A binder for this site on the actinomycete enamine deaminase RidA (YjgF/YER057c/UK114 family) faces a mixed chemical problem. The surface is made of loops, where nonpolar side chains lie among acidic ones and exposed backbone, and any polar group that gets covered gives up its contact with water.

Target sequence: MTQISESSGVQRGFSPPHLTFAGMSQSVRCGGLVLVSGQVALGDDGTVVSDDPRDQAEQCFANIESALSLAGARVSDVVKLVCYLTDASYFGAYSDARAKCLGDNSPAGTAVVVASLLDPAMLMEVEAWAVVPQPD

Starting minibinder, 71 residues: SVEKFKTREEVIAFLRENIAGLRPKNGANRAIMVLEQWIERLQASSGEEYEEVKRRAVEFGERVARRLASQ

Predicted complex (target, then binder):
């Protein structure tokens, strides 16, 4: 069941119940384009799942897949990823989780190191763009 | 069904206990925000809406409580 939330009144925004925040959707769909807000390693209890960067990377991608699914998209539809790491040493964990999630899908990519994320326990944040066929 | 929480006040107290347990932990800021939103929804709802809000709020709160109990 798609949970519908309004965002700026322009297009359909989607959020799972545990990630519904005022003024933001976890994904937004505009025709065939789906934009996924940066996903961090929050589990279904809203807490960061682990201090292990591999666990966090896997959770980021699980959350991306969930946000895509709410908007009618799949990981095979992803055309661009941007990853914000708090330390360059976490790139291997991100890269491994990306490969596991996307399989042979090879999207455009950016990865950068930032000074911090909004919670110090968060080691990375990943946003995605996807393009899907238009529904009938 | 048999609920371990009989009143709105009991549910809210449970969620507030979760918030208190989360405050000293790193990585819990989003969980606290979600619990506060559930408390607001519980306070604002009635009838059938309240029963649905209660079910969802307790489900989320129990996930948090399990996290607080594990290490």
């Amino acid at each position: 069941m798609t949970q519908i939330s309004e965002s700026s009144g322009v297009q359909r925004g989607f959020s799972p119940p545990h990630l519904t925040f005022a003024g933001m959707s976890q994904s937004v769909r505009c025709g065939g384009l789906v934009l996924v807000s940066g996903q961090v390693a929050l589990g279904d209890d809203g807490t960061v799942v682990s201090d292990d960067p591999r666990d966090q990377a896997e959770q980021c991608f699980a959350n991306i897949e969930s946000a895509l699914s709410l908007a009618g998209a799949r990981v095979s539809d992803v055309v661009k990823l941007v990853c914000y790491l708090t330390d360059a040493s976490y790139f291997g964990a991100y890269s491994d989780a990306r490969a596991k999630c996307l399989g042979d899908n090879s999207p455009a990519g950016t990865a950068v190191v930032v000074a911090s994320l909004l919670d110090p326990a968060m080691l990375m944040e990943v946003e995605a763009w996807a393009v899907v066929p238009q529904p009938d | 069904s048999v609920e371990k929480f009989k009143t709105r006040e009991e549910v809210i107290a449970f969620l507030r206990e979760n918030i208190a347990g989360l405050r000293p932990k790193n990585g819990a800021n989003r969980a606290i925000m979600v619990l506060e939103q559930w408390i607001e929804r519980l306070q604002a709802s009635s009838g059938e809406e309240y029963e649905e809000v209660k079910r969802r709020a307790v489900e989320f709160g129990e996930r948090v409580a399990r996290r607080l109990a594990s290490q």

No measurement stands behind what follows; structures and binding outcomes alike are computed predictions.

At the start, the binder's second helix lies against target His18, Phe21, Leu42 and Gly46, the loop before it meets target Val48, and the third helix covers target Asp44 and Asp45. Each design is made from the running best, initially this sequence.

The first design swaps leucine 22 to histidine and phenylalanine 60 to arginine. Leu22, in the first helix, grazes target Thr47, while Phe60, in the third, rests on target His18 and Asp45. The binder's predicted grip is thereby loosened. No reliable pose emerges, so the loss of aromatic packing is only a possible cause.

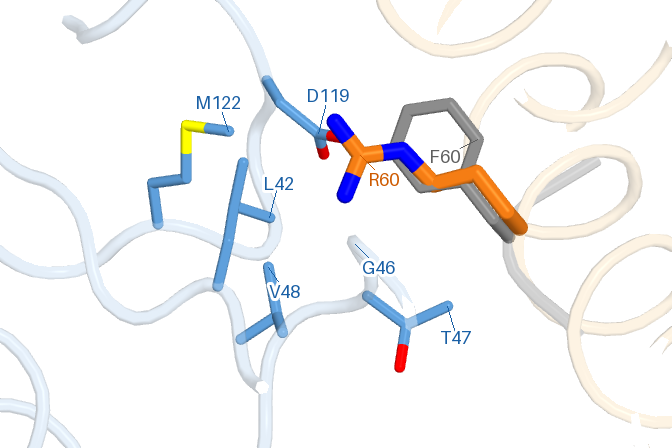
Phenylalanine 60 to arginine, with the old binder laid onto the new pose, the old side chain gray, the new one orange, and target residues including Leu42, Gly46 and Asp119 blue. In every panel, a dashed line is a polar contact in that particular model; a bond that most other predictions lack is treated as absent in the text.

Next come asparagine 29 to histidine and arginine 67 to histidine. Asn29, early in the second helix, brushes target Leu118 and Asp119. Arg67, in the third, lies against target Asp45 and Val49 and hydrogen-bonds to Thr47 and the Val48 backbone. Versus the running best, the pair is predicted to bind worse. Its placement is uncertain, but a shorter, mostly neutral histidine may not replace arginine near an acidic loop.

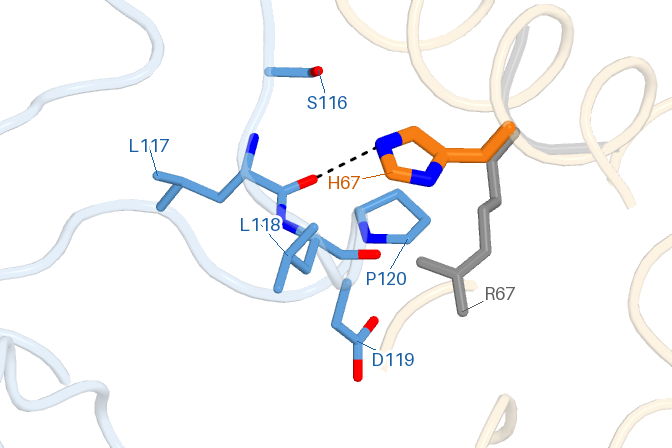
Arginine 67 to histidine, with the old binder overlaid on the new pose beside target Ser116 through Pro120.

Glycine 27 to aspartate changes a loop residue whose backbone hydrogen-bonds to that of target Val48. With this swap, modelled affinity falls. No dependable pose results; the close backbone approach may need glycine's flexibility or small size.

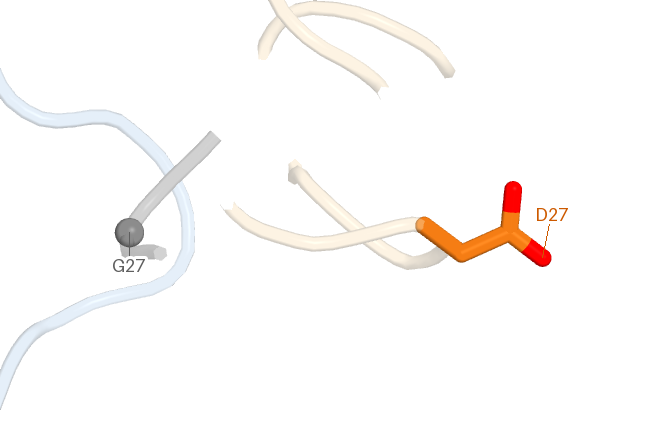
Glycine 27 to aspartate, with the old binder laid onto the new pose.

Asparagine 29 to isoleucine is paired with valine 34 to leucine, both in the second helix. Asn29 only skims target Leu118 and Asp119, and Val34 sits on target His18 and Phe21. When introduced into this binder, the swaps improve predicted binding, and both are carried forward. Ile29 rests on target Asp119 and forms a backbone hydrogen bond to it, while Leu34 contacts target Leu19 and Phe21. Binder Ala28 also gains a backbone hydrogen bond to Asp119, and binder Gln37 meets target Ala22 and bonds to its backbone. The whole helix seems better seated, though neither swap can be credited alone.

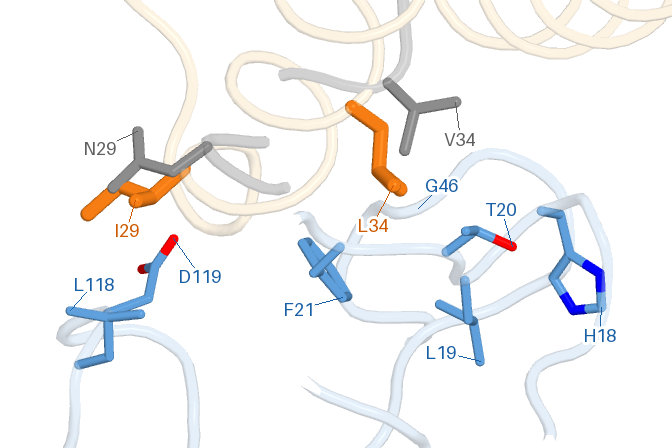
Valine 34 to leucine and asparagine 29 to isoleucine, with target residues including Leu19, Phe21 and Asp119.

Another design swaps alanine 31 to leucine and arginine 67 to glutamate. Ala31, in the second helix, sits against target Gly46, their backbones hydrogen-bonded; Arg67 engages target Asp45, Thr47 and Val48. Introduced together, they are a large setback for computed binding. No trustworthy pose remains. Crowding at Gly46 and repulsion from Asp45 are both plausible.

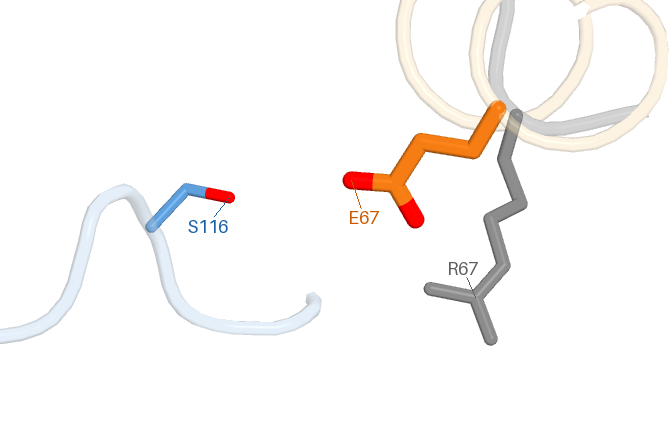
Arginine 67 to glutamate, with the old binder overlaid on the new pose and target Ser116 drawn.

Leucine 34 to serine now accompanies arginine 67 to glutamate. Leu34 covers target Leu19 and Phe21, and Arg67 lies along the target's Asp45 loop. What the pair produces is much weaker predicted binding. The model cannot place it reliably. Serine offers little nonpolar surface, and glutamate would bring like charges together.

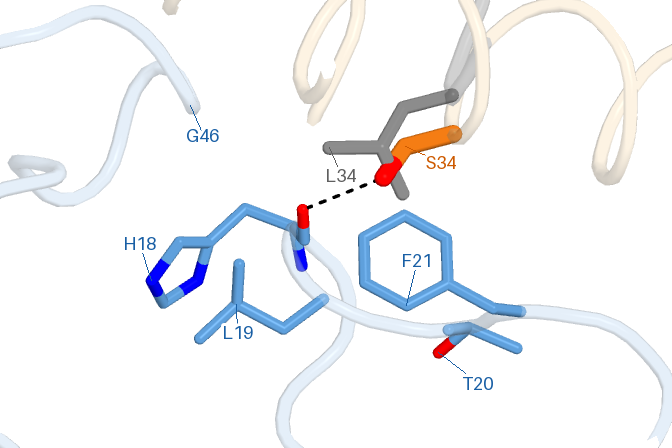
Leucine 34 to serine, with target His18 through Phe21 and Gly46.

The binder is next altered by leucine 22 to tyrosine and leucine 34 to asparagine. Leu22 has only a glancing contact with target Thr47, whereas Leu34 nestles against target Leu19 and Phe21. Its modelled grip is greatly loosened. No pose is convincing; a polar amide probably suits that greasy patch poorly, though the bulky tyrosine may contribute.

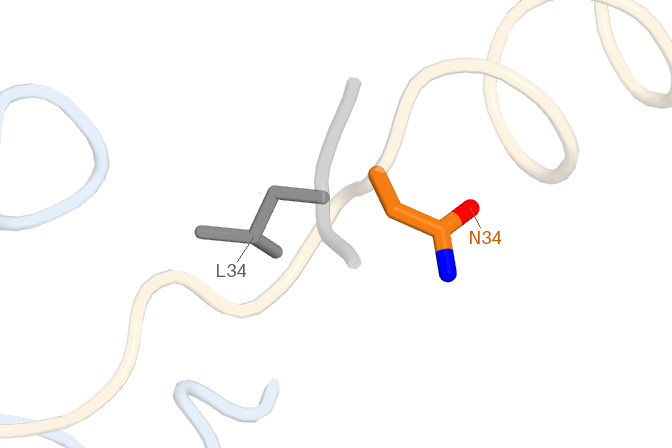
Leucine 34 to asparagine, with the old binder laid onto the new pose.

Alanine 31 to glutamate comes alone, at the position that presses on target Gly46. Versus the running best, it is predicted to bind far worse. The binder finds no credible placement, suggesting that a long, charged side chain cannot fit where the backbones meet.

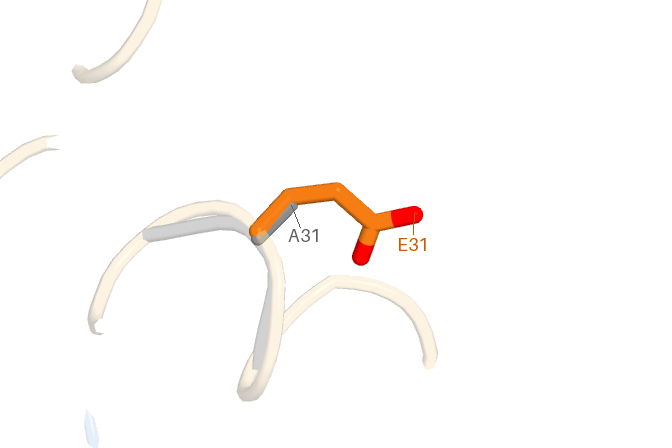
Alanine 31 to glutamate, with the old binder superposed on the new pose.

Isoleucine 29 to asparagine and alanine 31 to glycine change the residues lying on target Asp119 and Gly46, respectively. With these swaps, computed affinity falls steeply. The new contacts are unresolved. Both swaps remove nonpolar surface, and glycine may also destabilize the helix.

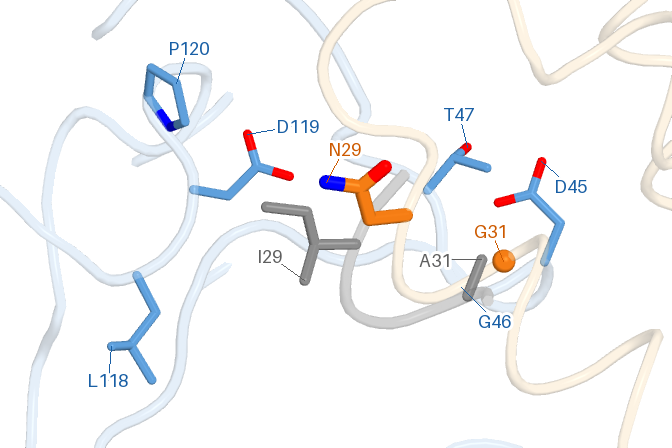
Alanine 31 to glycine and isoleucine 29 to asparagine, with the target loops around Gly46 and Asp119.

Isoleucine 29 to aspartate changes only the residue resting on target Asp119. When introduced into this binder, it severely impairs predicted binding. There is no reliable pose to inspect, but trading a packing contact for a carboxylate beside another carboxylate is a likely cost.

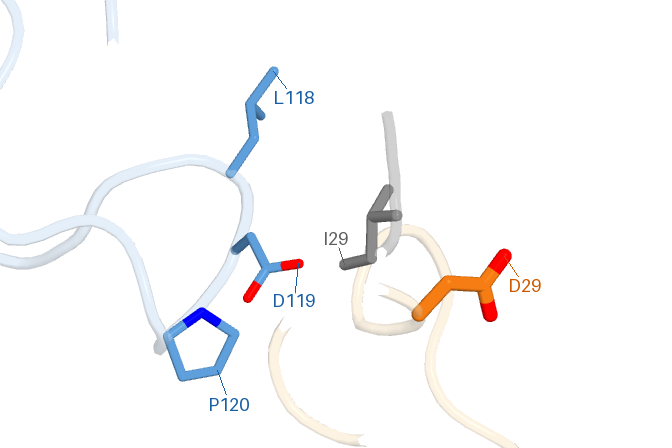
Isoleucine 29 to aspartate, with target Leu118, Asp119 and Pro120.

Arginine 30 to methionine alters a second-helix residue lying among target Phe21, Leu42 and Met122. Introduced into this binder, it is a large improvement for modelled binding and joins the running best. Met30 keeps those neighbors and adds target Leu118, while binder Gln37 loses a contact with Phe21. A flexible, uncharged side chain probably fills this hydrophobic cluster without the cost of partly burying a charge.

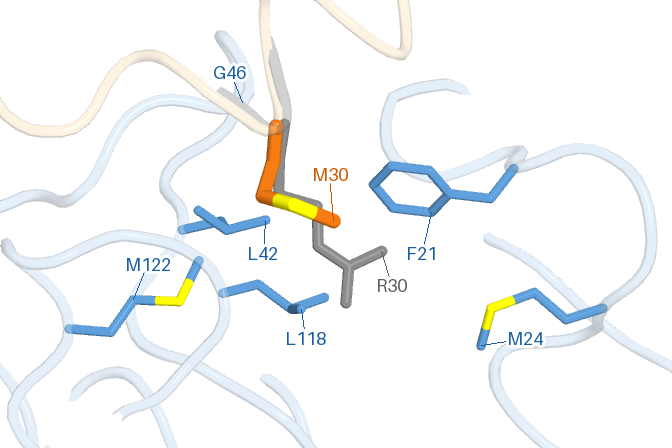
Arginine 30 to methionine, with target residues including Phe21, Leu42, Leu118 and Met122.

Asparagine 26 to arginine changes a loop residue that just reaches target Ala121. What it produces is essentially unaltered predicted binding, and it is not kept. Arg26 leans on Ala121 and forms a salt bridge with target Asp51. Desolvating and ordering the long side chain may offset that gain.

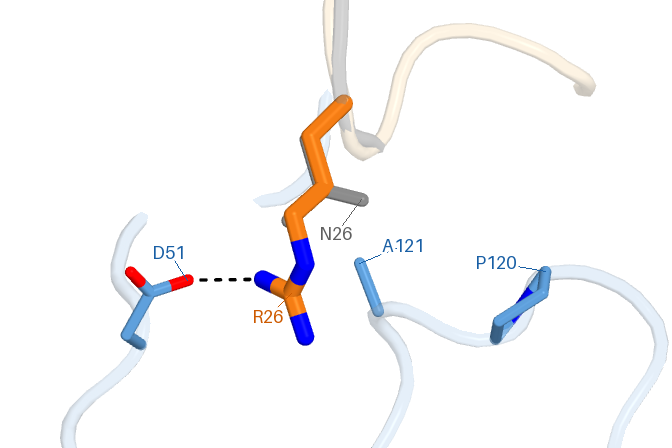
Asparagine 26 to arginine, with target Asp51, Pro120 and Ala121.

The third helix is altered by phenylalanine 60 to glutamine and arginine 63 to aspartate. Phe60 covers target His18, Asp45 and Gly46; Arg63 lies against target Asp44 and Asp45. The binder's expected grip is thereby much loosened. Gln60 retains only His18, Asp63 scarcely meets the aspartates, and binder Leu34 shifts from target Leu19 to Thr20. Lost packing and charge repulsion could each be responsible.

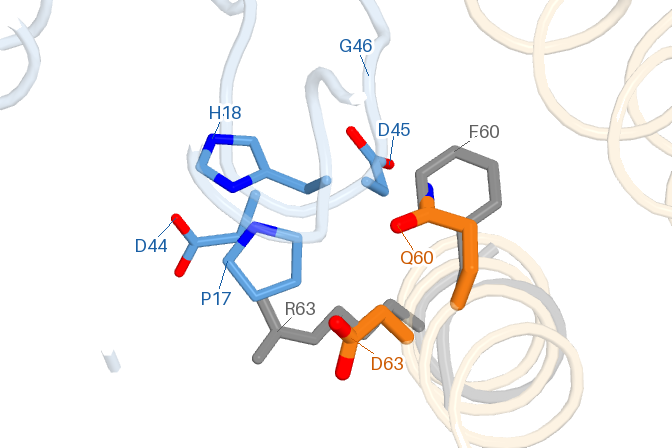
Phenylalanine 60 to glutamine and arginine 63 to aspartate, with target residues including His18, Asp44 and Asp45.

Arginine 56 to histidine changes a third-helix residue in light contact with target Pro17 and Thr20. Versus the running best, it is predicted to bind about equally well, so Arg56 stays. His56 settles against Pro17, a contact apparently too peripheral to matter much.

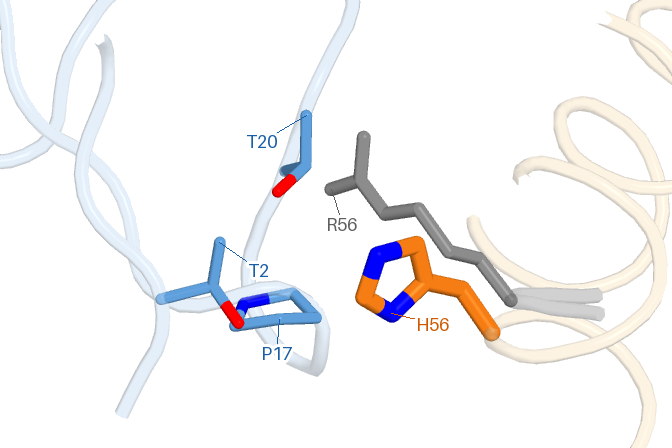
Arginine 56 to histidine, with target Thr2, Pro17 and Thr20.

Alanine 31 to asparagine puts a neutral amide at the position backbone-bonded to target Gly46. With it, modelled affinity falls sharply. No firm pose is found. Since asparagine is uncharged, size is a likelier common explanation than charge for the larger residues tried here.

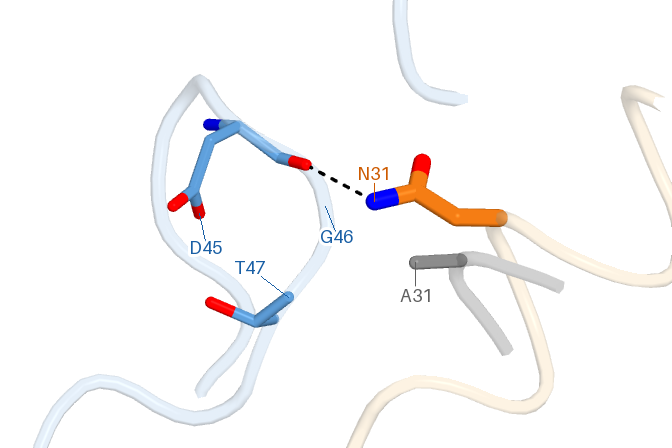
Alanine 31 to asparagine, with target Asp45, Gly46 and Thr47.

Glycine 27 to histidine comes with leucine 34 to asparagine. Gly27 bonds to the backbone of target Val48, and Leu34 contacts target Leu19 and Phe21. When introduced together, they greatly impair computed binding. The pose is uncertain; either a crowded loop or lost hydrophobic packing could account for it.

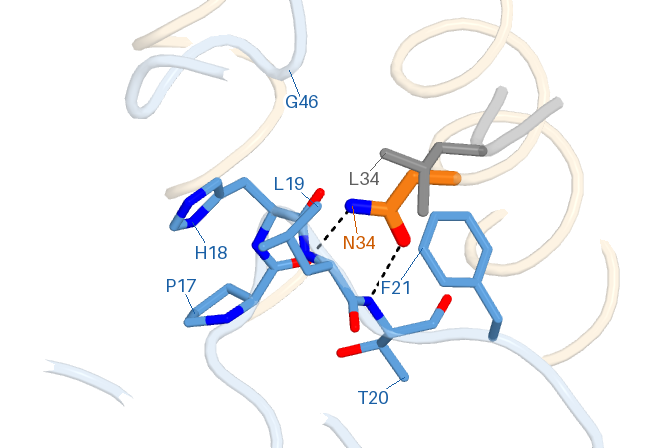
Leucine 34 to asparagine, with target Pro17 through Phe21 and Gly46.

The next design swaps methionine 33 to isoleucine and arginine 67 to lysine. Met33, in the second helix, touches target Phe21, and Arg67 by now only rests on target Asp45. The pair is an improvement for predicted binding, and both swaps are carried forward. Ile33 and Lys67 keep the same partners, while binder Leu34 adds target Thr20. These small changes do not clearly explain the gain or show which swap supplies it.

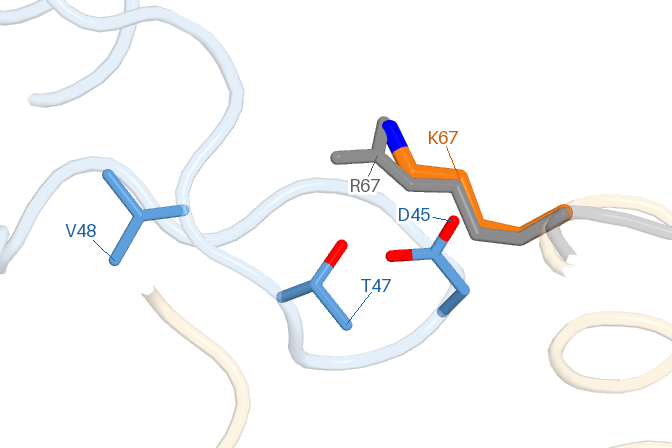
Arginine 67 to lysine, with target Asp45, Thr47 and Val48.

Leucine 34 to isoleucine moves the branch point of a side chain spanning target Leu19, Thr20 and Phe21. What it produces is weaker modelled binding. Ile34 keeps only Phe21. Binder Gln37 gains a contact with Phe21, but binder Met30 loses target Leu118, and binder Arg41 loses its hydrogen bond to the Thr20 backbone. Branching near the backbone, as valine also does, seems to fit this patch less well.

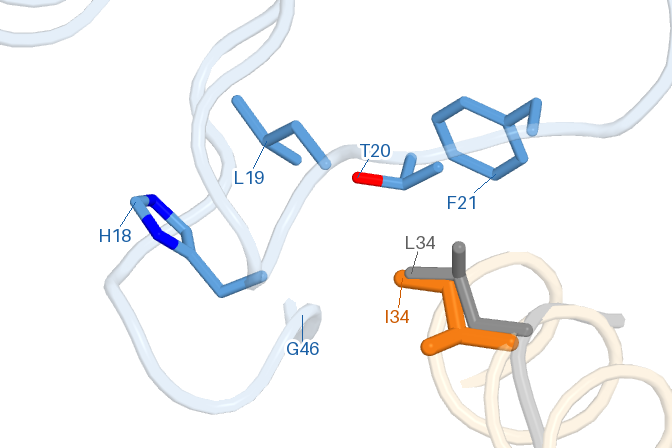
Leucine 34 to isoleucine, with target His18 through Phe21 and Gly46.

The best design overall carries Ile29, Met30, Ile33, Leu34 and Lys67. It has a confidently modelled interface and is predicted to bind far better than the start.

Its sequence: SVEKFKTREEVIAFLRENIAGLRPKNGAIMAIILLEQWIERLQASSGEEYEEVKRRAVEFGERVARKLASQ

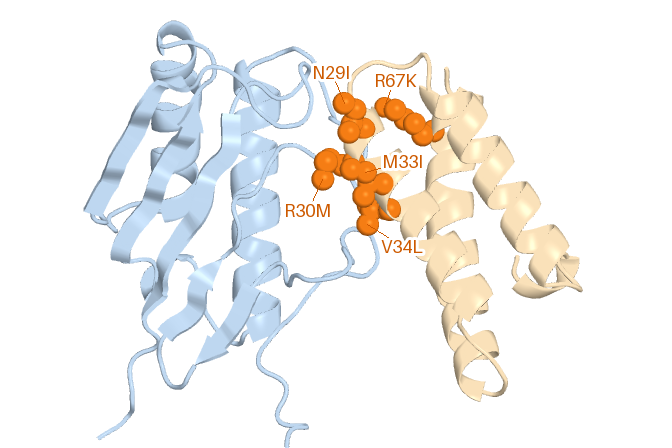
The whole final complex, with the target pale blue, the binder pale orange, and side chains that differ from the start as orange spheres.

The predictions favor a nonpolar face on the binder's second helix. Methionine at 30, among target Phe21, Leu42, Leu118 and Met122, gives the clearest single gain, and leucine at 34 suits target Leu19 through Phe21 better than its isomer does. Isoleucines at 29 and 33 belong to this face too, although each arrives with a partner swap. Where the backbones meet, the models favor small residues: binder Gly27 at target Val48, and binder Ala31 at target Gly46.

On the third helix, they favor an aromatic ring at 60 and positive side chains at 63 and 67, over the target's Asp44 and Asp45 loop, though this evidence all comes from paired swaps. They argue against enlarging binder positions 27 or 31, against aspartate at 29, and, less directly, against polar residues at 34 and acids at 63 or 67. Added contacts at binder positions 26 and 56, even a salt bridge, bring no clear predicted benefit.